# Side-chain replacements in a minibinder for Legionella IcmL

The target is IcmL, a type IV secretion protein from Legionella, or possibly one domain of it. The binding site is a surface of strands and adjoining loops, where a 93-residue minibinder rests mainly through its helices 1 and 3. All structures and binding outcomes described here come from computation, not measurement.

Target sequence: MKKLLGTVCLVVSSYAMASTQTNYMFFQSDSQAQLVKNADSSYTLTLQNPPNYLSYFSDRPVRSTGLVSLSEFLKLWTDNSIKDNFKEVPPNVAFAMMPASGKQQNFVAVVSSPHYKNNEVSYKLAIIDKQTIQTGKMTHVDAFFDNIPWNPGGFGHSKE

Starting binder: GRRAARRRRYEGDPNRQKLMLYLAPLLQALKSIKNIIAAGGSLSKEEIDEKFNKVLAALKDYKENNDLDDEDEDSVDAITYYAEVQQQAFRAQ

This is the structural model for those sequences.
């Protein structure tokens, strides 16, 4: 329900009424993943045993940080009440991960098509920079999701 | 891109991409600090605090050395706040 600092920002609720929406970013991490190149040159990233929660953060007009469940996070791709949700405007995501080679790779991809089953979440990745990336087993996976206007219980985004 | 939702595009925004690639390792560093704290490792409280300060300094440097639009500035400020909350929680232990 509330992340505490979100409650602290009751005074900032009036800012949201000034026709600005709070933009939220998300951070997902996982210790184990598999990265596979698809026939269309996109990739499938499968996070194994993903944590049940992601961190979120925002600044203006509402400054907050907290946790969102993975199941609630995944609704960002399906909830039609959210304007420009992740289905309509797939997010840019900055990834960092460690391939078996031991050389960390960092890249930005457009992320779509999440699927959750068997305690795994998979994403389709379209790499923006056309750089060559390594495939196979990945560890220390971090995903930084670009923002979305998000307002729990309001128009244009999921619950704030 | 103003306060209204900034439309994300498949072709990308080079300045936004540069920002995201800068911020992602800082978020990873914050996760590493959290893991070090949880492990009860050999680092002193002062050494851990310095690691937080280094992340905060990098965020400040990016803001000072780049001409950020409102959305990019908000993103840096959001992550700065996130780092500060974690540092305060650590200091309170």
């Amino acid at each position: 329900m509330k992340k505490l600092l979100g409650t602290v920002c009751l005074v900032v609720s009036s800012y949201a009424m000034a026709s600005t929406q709070t933009n939220y970013m998300f951070f997902q991490s996982d210790s184990q993943a598999q990265l596979v190149k698809n026939a269309d040159s996109s990739y499938t990233l499968t996070l194994q045993n993903p944590p049940n929660y992601l961190s979120y953060f925002s600044d203006r007009p509402v400054r907050s940080t907290g946790l969102v469940s993975l199941s609630e996070f995944l609704k960002l791709w399906t909830d039609n009440s959210i304007k420009d949700n992740f289905k309509e405007v797939p997010p840019n995501v900055a990834f960092a991960m460690m391939p078996a080679s031991g050389k960390q790779q960092n890249f930005v991809a457009v992320v779509s098509s999440p699927h959750y089953k068997n305690n795994e979440v998979s994403y389709k990745l379209a790499i923006i920079d056309k750089q060559t990336i390594q495939t196979g087993k990945m560890t220390h996976v971090d995903a930084f999701f670009d923002n979305i206007p998000w307002n729990p219980g309001g128009f244009g985004h999921s619950k704030e | 891109g103003r306060r209204a939702a900034r439309r994300r595009r498949y072709e990308g925004d080079p300045n936004r991409q540069k920002l995201m690639l800068y911020l992602a390792p800082l978020l990873q560093a914050l996760k590493s600090i959290k893991n070090i704290i949880a492990a009860g490792g050999s680092l002193s409280k002062e050494e851990i605090d310095e690691k937080f300060n280094k992340v905060l300094a990098a965020l400040k440097d990016y803001k000072e050395n780049n001409d950020l639009d409102d959305e990019d500035e908000d993103s840096v400020d959001a992550i700065t706040y996130y780092a500060e909350v974690q540092q305060q929680a650590f200091r309170a232990q």

Each mutant is compared with the template, meaning the best design up to that point. Replacements always refer to the binder.

## R7L + R16V

Arg7, in a binder loop, only grazes the target's Asp84 and Val89, while Arg16 in helix 1 forms a salt bridge with the target's Asp146. Making both hydrophobic is predicted to destabilize the complex severely.

The mutant has no reliable pose from which to read new contacts. Valine cannot form a salt bridge, which makes position 16 the likelier cause, although the replacements are not tested separately.

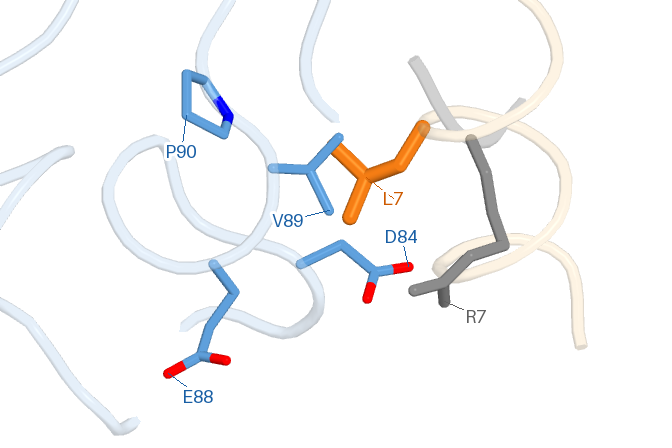
R7L, with the mutant laid onto the earlier pose near target Asp84, Glu88, Val89 and Pro90; the old side chain is gray, the new one orange and target residues blue. Throughout, dashed lines are the polar contacts of just the one model drawn; the discussion ignores those that don't recur across predictions.

## L21S

Leu21 in helix 1 packs against the target's Phe107 and Val108. With serine here, the mutant scores below the template.

Ser21 merely brushes target Val108 and Asp129, and the hydrogen bond from binder Tyr82 to target Ser55 also disappears. A small polar side chain probably leaves this hydrophobic patch poorly covered.

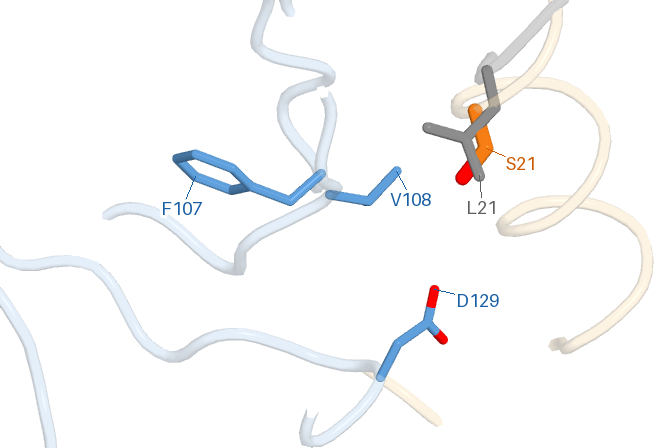
L21S beside target Phe107, Val108 and Asp129.

## R8F + A78M

The binder's loop residue Arg8 makes only glancing contact with target Val89, whereas Ala78 in helix 3 sits against target Ser58 and Asp59. The pair of replacements is predicted to be highly damaging.

No trustworthy pose emerges. Methionine may be too large for a place where the helix lies close to the target, but Phe8 could also be responsible.

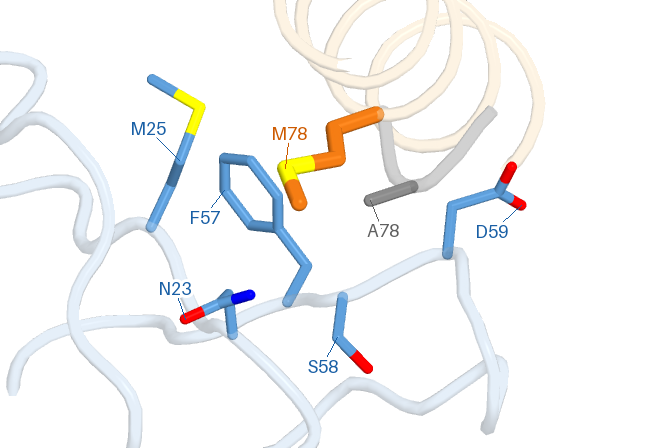
A78M among target Asn23, Met25, Phe57, Ser58 and Asp59.

## Q17L + S75K

Gln17 in helix 1 rests on the target's Ile128, and Ser75 in helix 3 on the target's Met25. Together the replacements are predicted to boost binding, and this mutant becomes the template.

Leu17 packs on target Val108 as well as Ile128. Lys75 keeps the Met25 contact while adding a salt bridge to target Asp146 and a hydrogen bond to Asn147. Both make chemical sense: leucine matches its aliphatic neighbours, and lysine can lay its carbon chain on methionine while its amine reaches a carboxylate. How they share the gain is unknown.

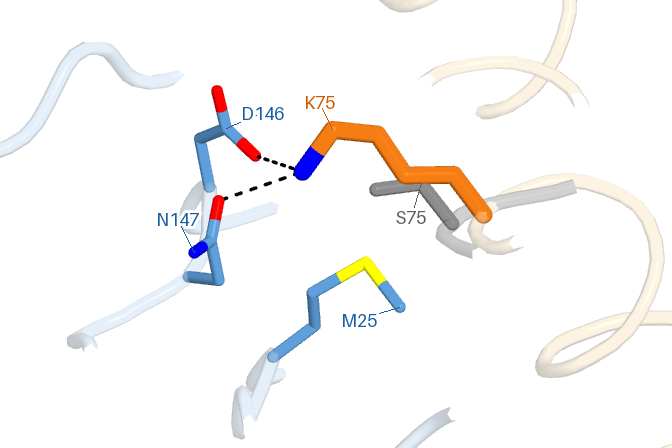
S75K with target Met25, Asp146 and Asn147.

## R8K + Q28D

In the template, binder Arg8 lightly touches target Asn92. Gln28 in helix 1 packs on target Asp142 and hydrogen-bonds both to it and to the backbone of His140. The mutant is far inferior by the score.

The pose shifts, Lys8 has no lasting contact, and Asp28 just skims target Gln104. Binder Leu30 picks up target Phe27, but binder Met20 loses target Phe144 and Asp146, and binder Leu21 loses target Phe107. Aspartate is shorter than glutamine and would repel Asp142, a plausible cause, though R8K may contribute.

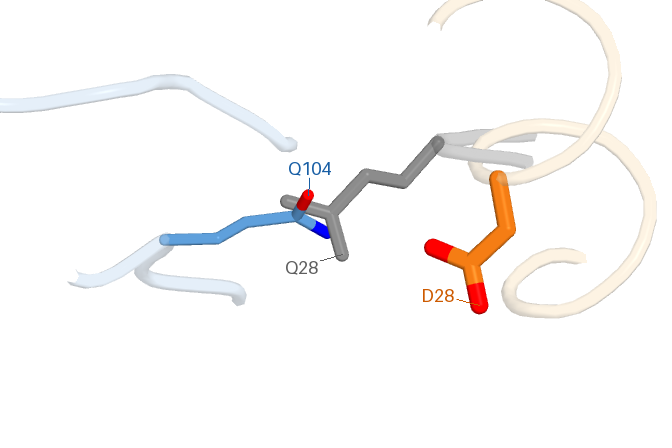
Q28D near target Gln104, with the old binder laid onto the new pose.

## G1S + E11R

Gly1, at the binder's N-terminus, has no persistent target contact, and the loop residue Glu11 only brushes target Asn92. This mutant scores above the template and takes its place.

Ser1 remains unengaged. Arg11 hydrogen-bonds to the backbone of target Pro90, bonds to Asn92 through both its side chain and its backbone, and packs on Val110. Elsewhere, binder Ala24 gains target Phe144, while binder Gln28 loses its bond to His140. The contacts suggest that arginine, with its reach and hydrogen-bond donors, supplies the benefit, though it is not tested alone.

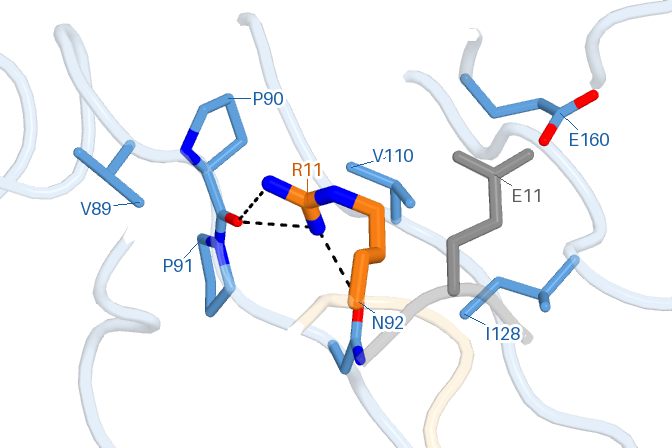
E11R with target Val89, Pro90, Pro91, Asn92, Val110, Ile128 and Glu160.

## E71I + K75M

In helix 3, Glu71 has marginal contact with target Asn147, while Lys75 engages target Met25, Asp146 and Asn147. Replacing both with hydrophobic residues is predicted to diminish binding.

Ile71 finds no steady partner. Met75 packs on target Met25 and Phe144 but can form neither lysine's salt bridge nor its hydrogen bond. Contacts also rearrange along helix 1, and binder Arg11 loses its backbone bond to target Asn92. The added packing apparently fails to repay the lost polar interactions.

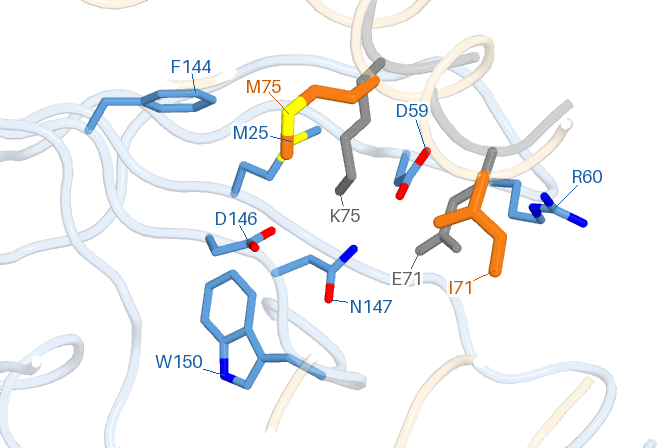
K75M and E71I with target Met25, Asp59, Arg60, Phe144, Asp146, Asn147 and Trp150.

## R11F + E71R

Binder Arg11 holds the target's Pro90, Asn92 and Val110, and binder Glu71 sits at the fringe of target Asn147. These replacements are predicted to destabilize the complex greatly.

Phe11 retains only the packing on Val110, Arg71 has no stable contact, and binder Ala24 leaves target Phe144. The result fits the idea that position 11 needs hydrogen bonding as well as bulk, although the charge reversal at position 71 may also cost something.

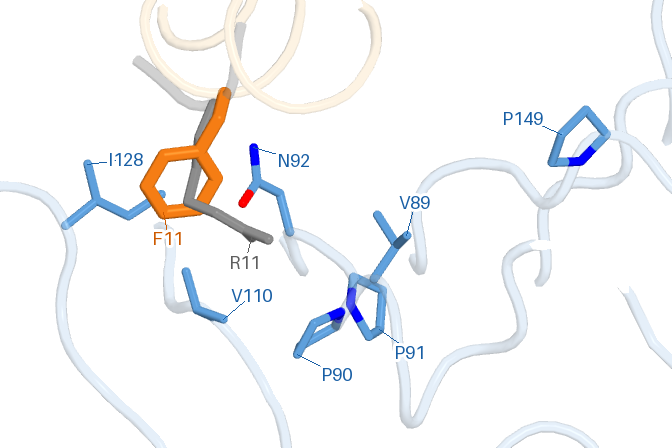
R11F with target Val89, Pro90, Pro91, Asn92, Val110, Ile128 and Pro149.

## L27I

Leu27 in helix 1 nestles against an aromatic cluster, the target's Phe27, Phe57 and Phe144. Its isomer isoleucine is inferior by the score.

Ile27 touches the same rings, and binder Leu21 even gains target Asn106, so the contacts do not explain the drop. Branching next to the backbone may suit the helix or the cluster less well.

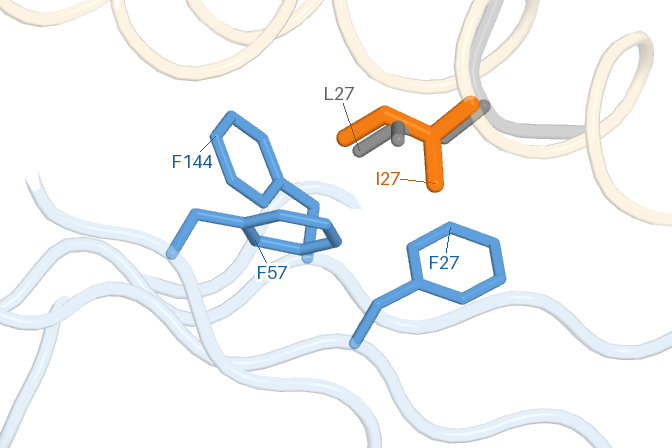
L27I against target Phe27, Phe57 and Phe144.

## I79L + Y81H

In helix 3, Ile79 packs on target Phe57, and Tyr81 lies across target Arg63, Ser64 and Thr65. The mutant scores far below the template.

Leu79 still meets Phe57, but His81 reaches only Arg63, and binder Ala24 loses target Phe144. The smaller ring probably covers too little of this stretch, though a poorer fit of Leu79 cannot be excluded.

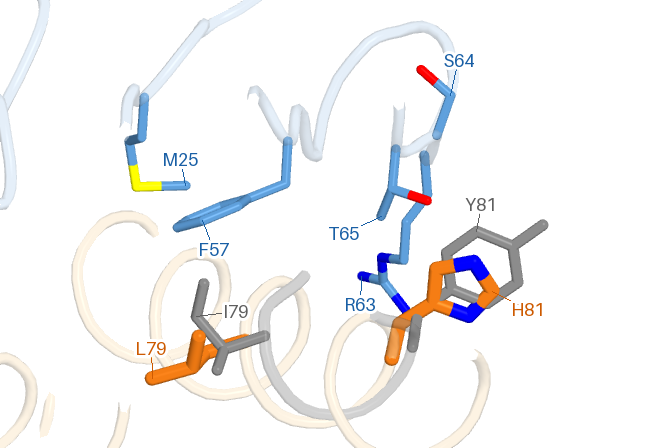
Y81H and I79L with target Met25, Phe57, Arg63, Ser64 and Thr65.

## L17M

Leu17 in helix 1 packs on the target's Val108 and Ile128. Methionine at this position is predicted to diminish binding sharply.

Met17 keeps Val108 but leaves Ile128 for target Asn92, Phe144 and Asp146, while binder Leu21 gains target Asn106. A wider spread of contacts need not mean a better fit. The flexible side chain may be intruding where binder Met20 already packs, at the expense of Ile128.

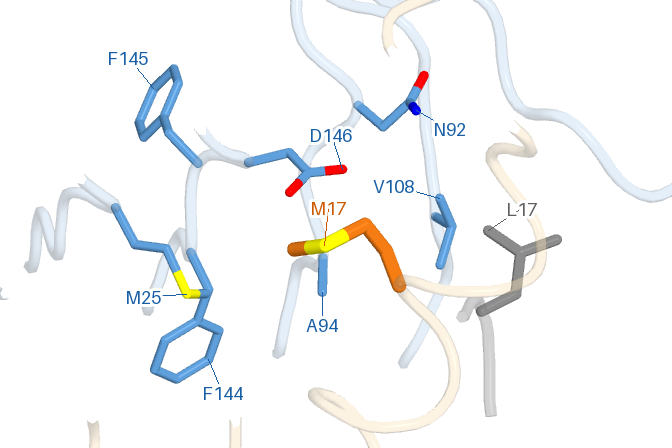
L17M among target Met25, Asn92, Ala94, Val108, Phe144, Phe145 and Asp146.

## A24L

Ala24 in helix 1 touches the target's Phe144. Enlarging it to leucine is predicted to stabilize the complex greatly, and the mutant becomes the template.

The pose shifts, and Leu24 packs on the target strand at Ala94, Phe95 and Ala96. In helix 3, Tyr82 gains a hydrogen bond to target Ser55. The target's small alanines probably leave a hollow that leucine fills and a methyl group cannot.

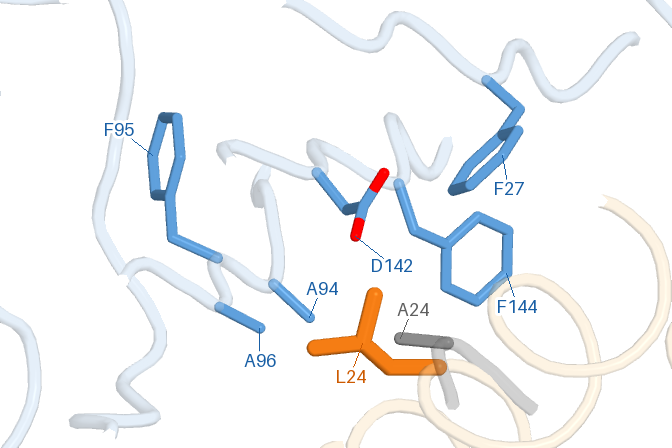
A24L with target Phe27, Ala94, Phe95, Ala96, Asp142 and Phe144.

## S32E + Q86L

Neither Ser32 in helix 1 nor Gln86 in helix 3 makes steady contact with the target. The replacements are predicted to be tolerated, with essentially no change, so the template is retained.

Glu32 and Leu86 likewise stay clear of the target, and binder Ile79 trades target Phe144 for Met25. Both positions appear to lie outside the interface.

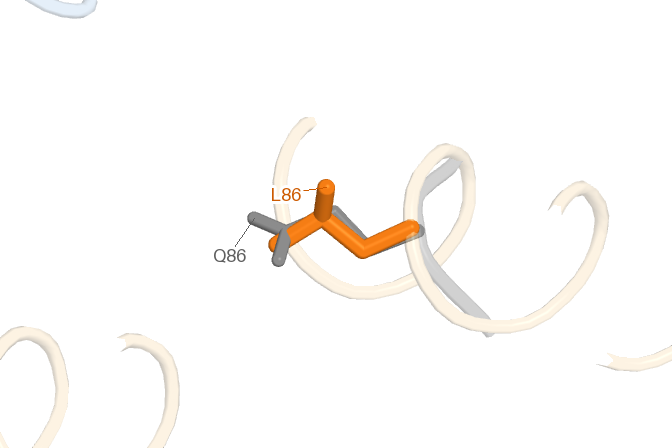
Q86L, with no target residue close enough to be drawn.

## L27F + V85F

Binder Leu27 sits in the target's aromatic cluster, and Val85 in helix 3 packs on target Thr65. Phenylalanine at both positions is predicted to be very damaging.

The binder's new Phe27 touches the same rings, but Phe85 no longer holds Thr65. In helix 3, Ala78 loses target Phe57 and Ser58, and Ile79 loses target Phe144. New contacts from binder Leu24 to target Asp142 and binder Asp74 to target Asp59 evidently do not compensate. The extra bulk may keep helix 3 from seating.

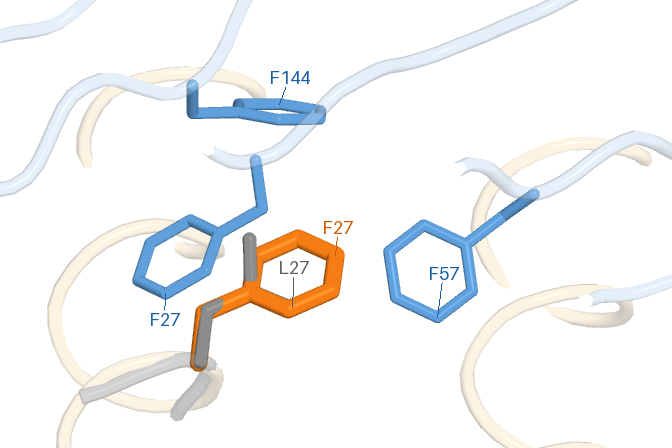
L27F, as it sits in the double mutant, with target Phe27, Phe57 and Phe144.

## L27F

Here only binder Leu27, which lies against target Phe27, Phe57 and Phe144, is replaced. The mutant scores below the template, though by less than the double mutant.

The ring keeps leucine's partners, and the same contact changes appear at binder positions 24, 74, 78 and 79. L27F alone thus suffices to disturb helix 3, probably by crowding, and V85F appears to add a further penalty. Both alternatives tried at position 27 suggest that shape matters as well as hydrophobicity.

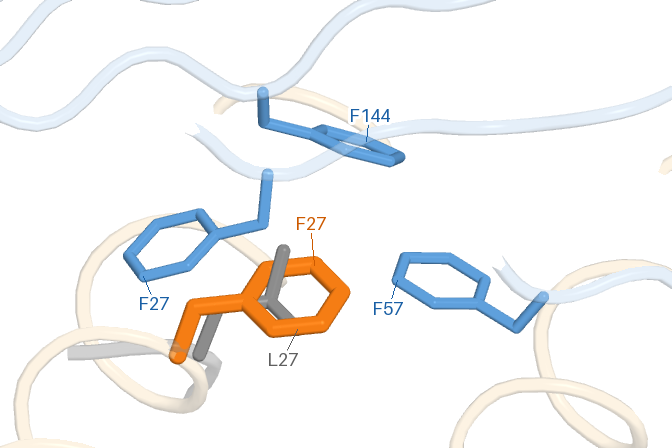
L27F alone with target Phe27, Phe57 and Phe144.

## The best design

The best design is the A24L mutant, carrying G1S + E11R + Q17L + A24L + S75K. It scores far above the starting binder, and its interface is predicted with confidence.

Final binder: SRRAARRRRYRGDPNRLKLMLYLLPLLQALKSIKNIIAAGGSLSKEEIDEKFNKVLAALKDYKENNDLDDEDEDKVDAITYYAEVQQQAFRAQ

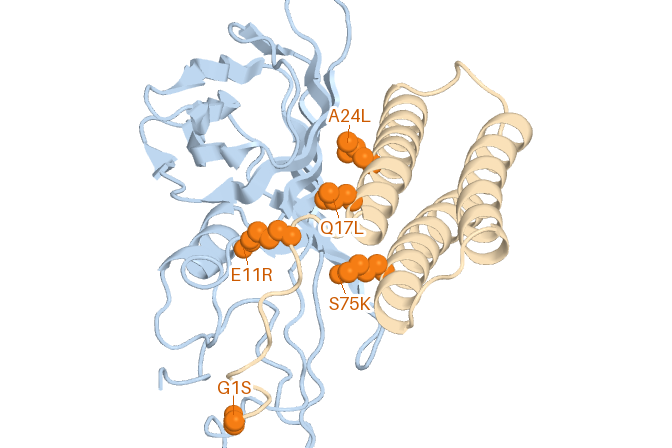
The whole final complex, with the target pale blue, the binder pale orange and side chains that differ from the start as orange spheres.

## What IcmL wants from a binder

The predictions favor an aliphatic face on helix 1: Leu17 on target Val108 and Ile128, Leu21 on Val108, Leu24 on the Ala94 to Ala96 strand, and Leu27 in the phenylalanine cluster. Leu24 is the clearest single gain. Binder Met20 and Leu23 complete this face but are never varied.

Around it, the favored designs place long polar side chains: Arg11 at target Pro90 and Asn92, Arg16 and Lys75 at target Asp146, and Gln28 and Lys31 at target Asp142. On helix 3, they keep a small Ala78, Ile79 on target Phe57, Tyr81 across target Arg63 to Thr65, Tyr82 at target Ser55, and a compact Val85. Support for these positions comes mostly from paired replacements or from contacts alone.

The predictions argue against serine at binder position 21, methionine at 17, isoleucine or phenylalanine at 27, and phenylalanine at 85. More tentatively, they disfavor an acid at 28, added bulk at 78, a smaller ring at 81, and hydrophobic replacements at 11, 16 and 75.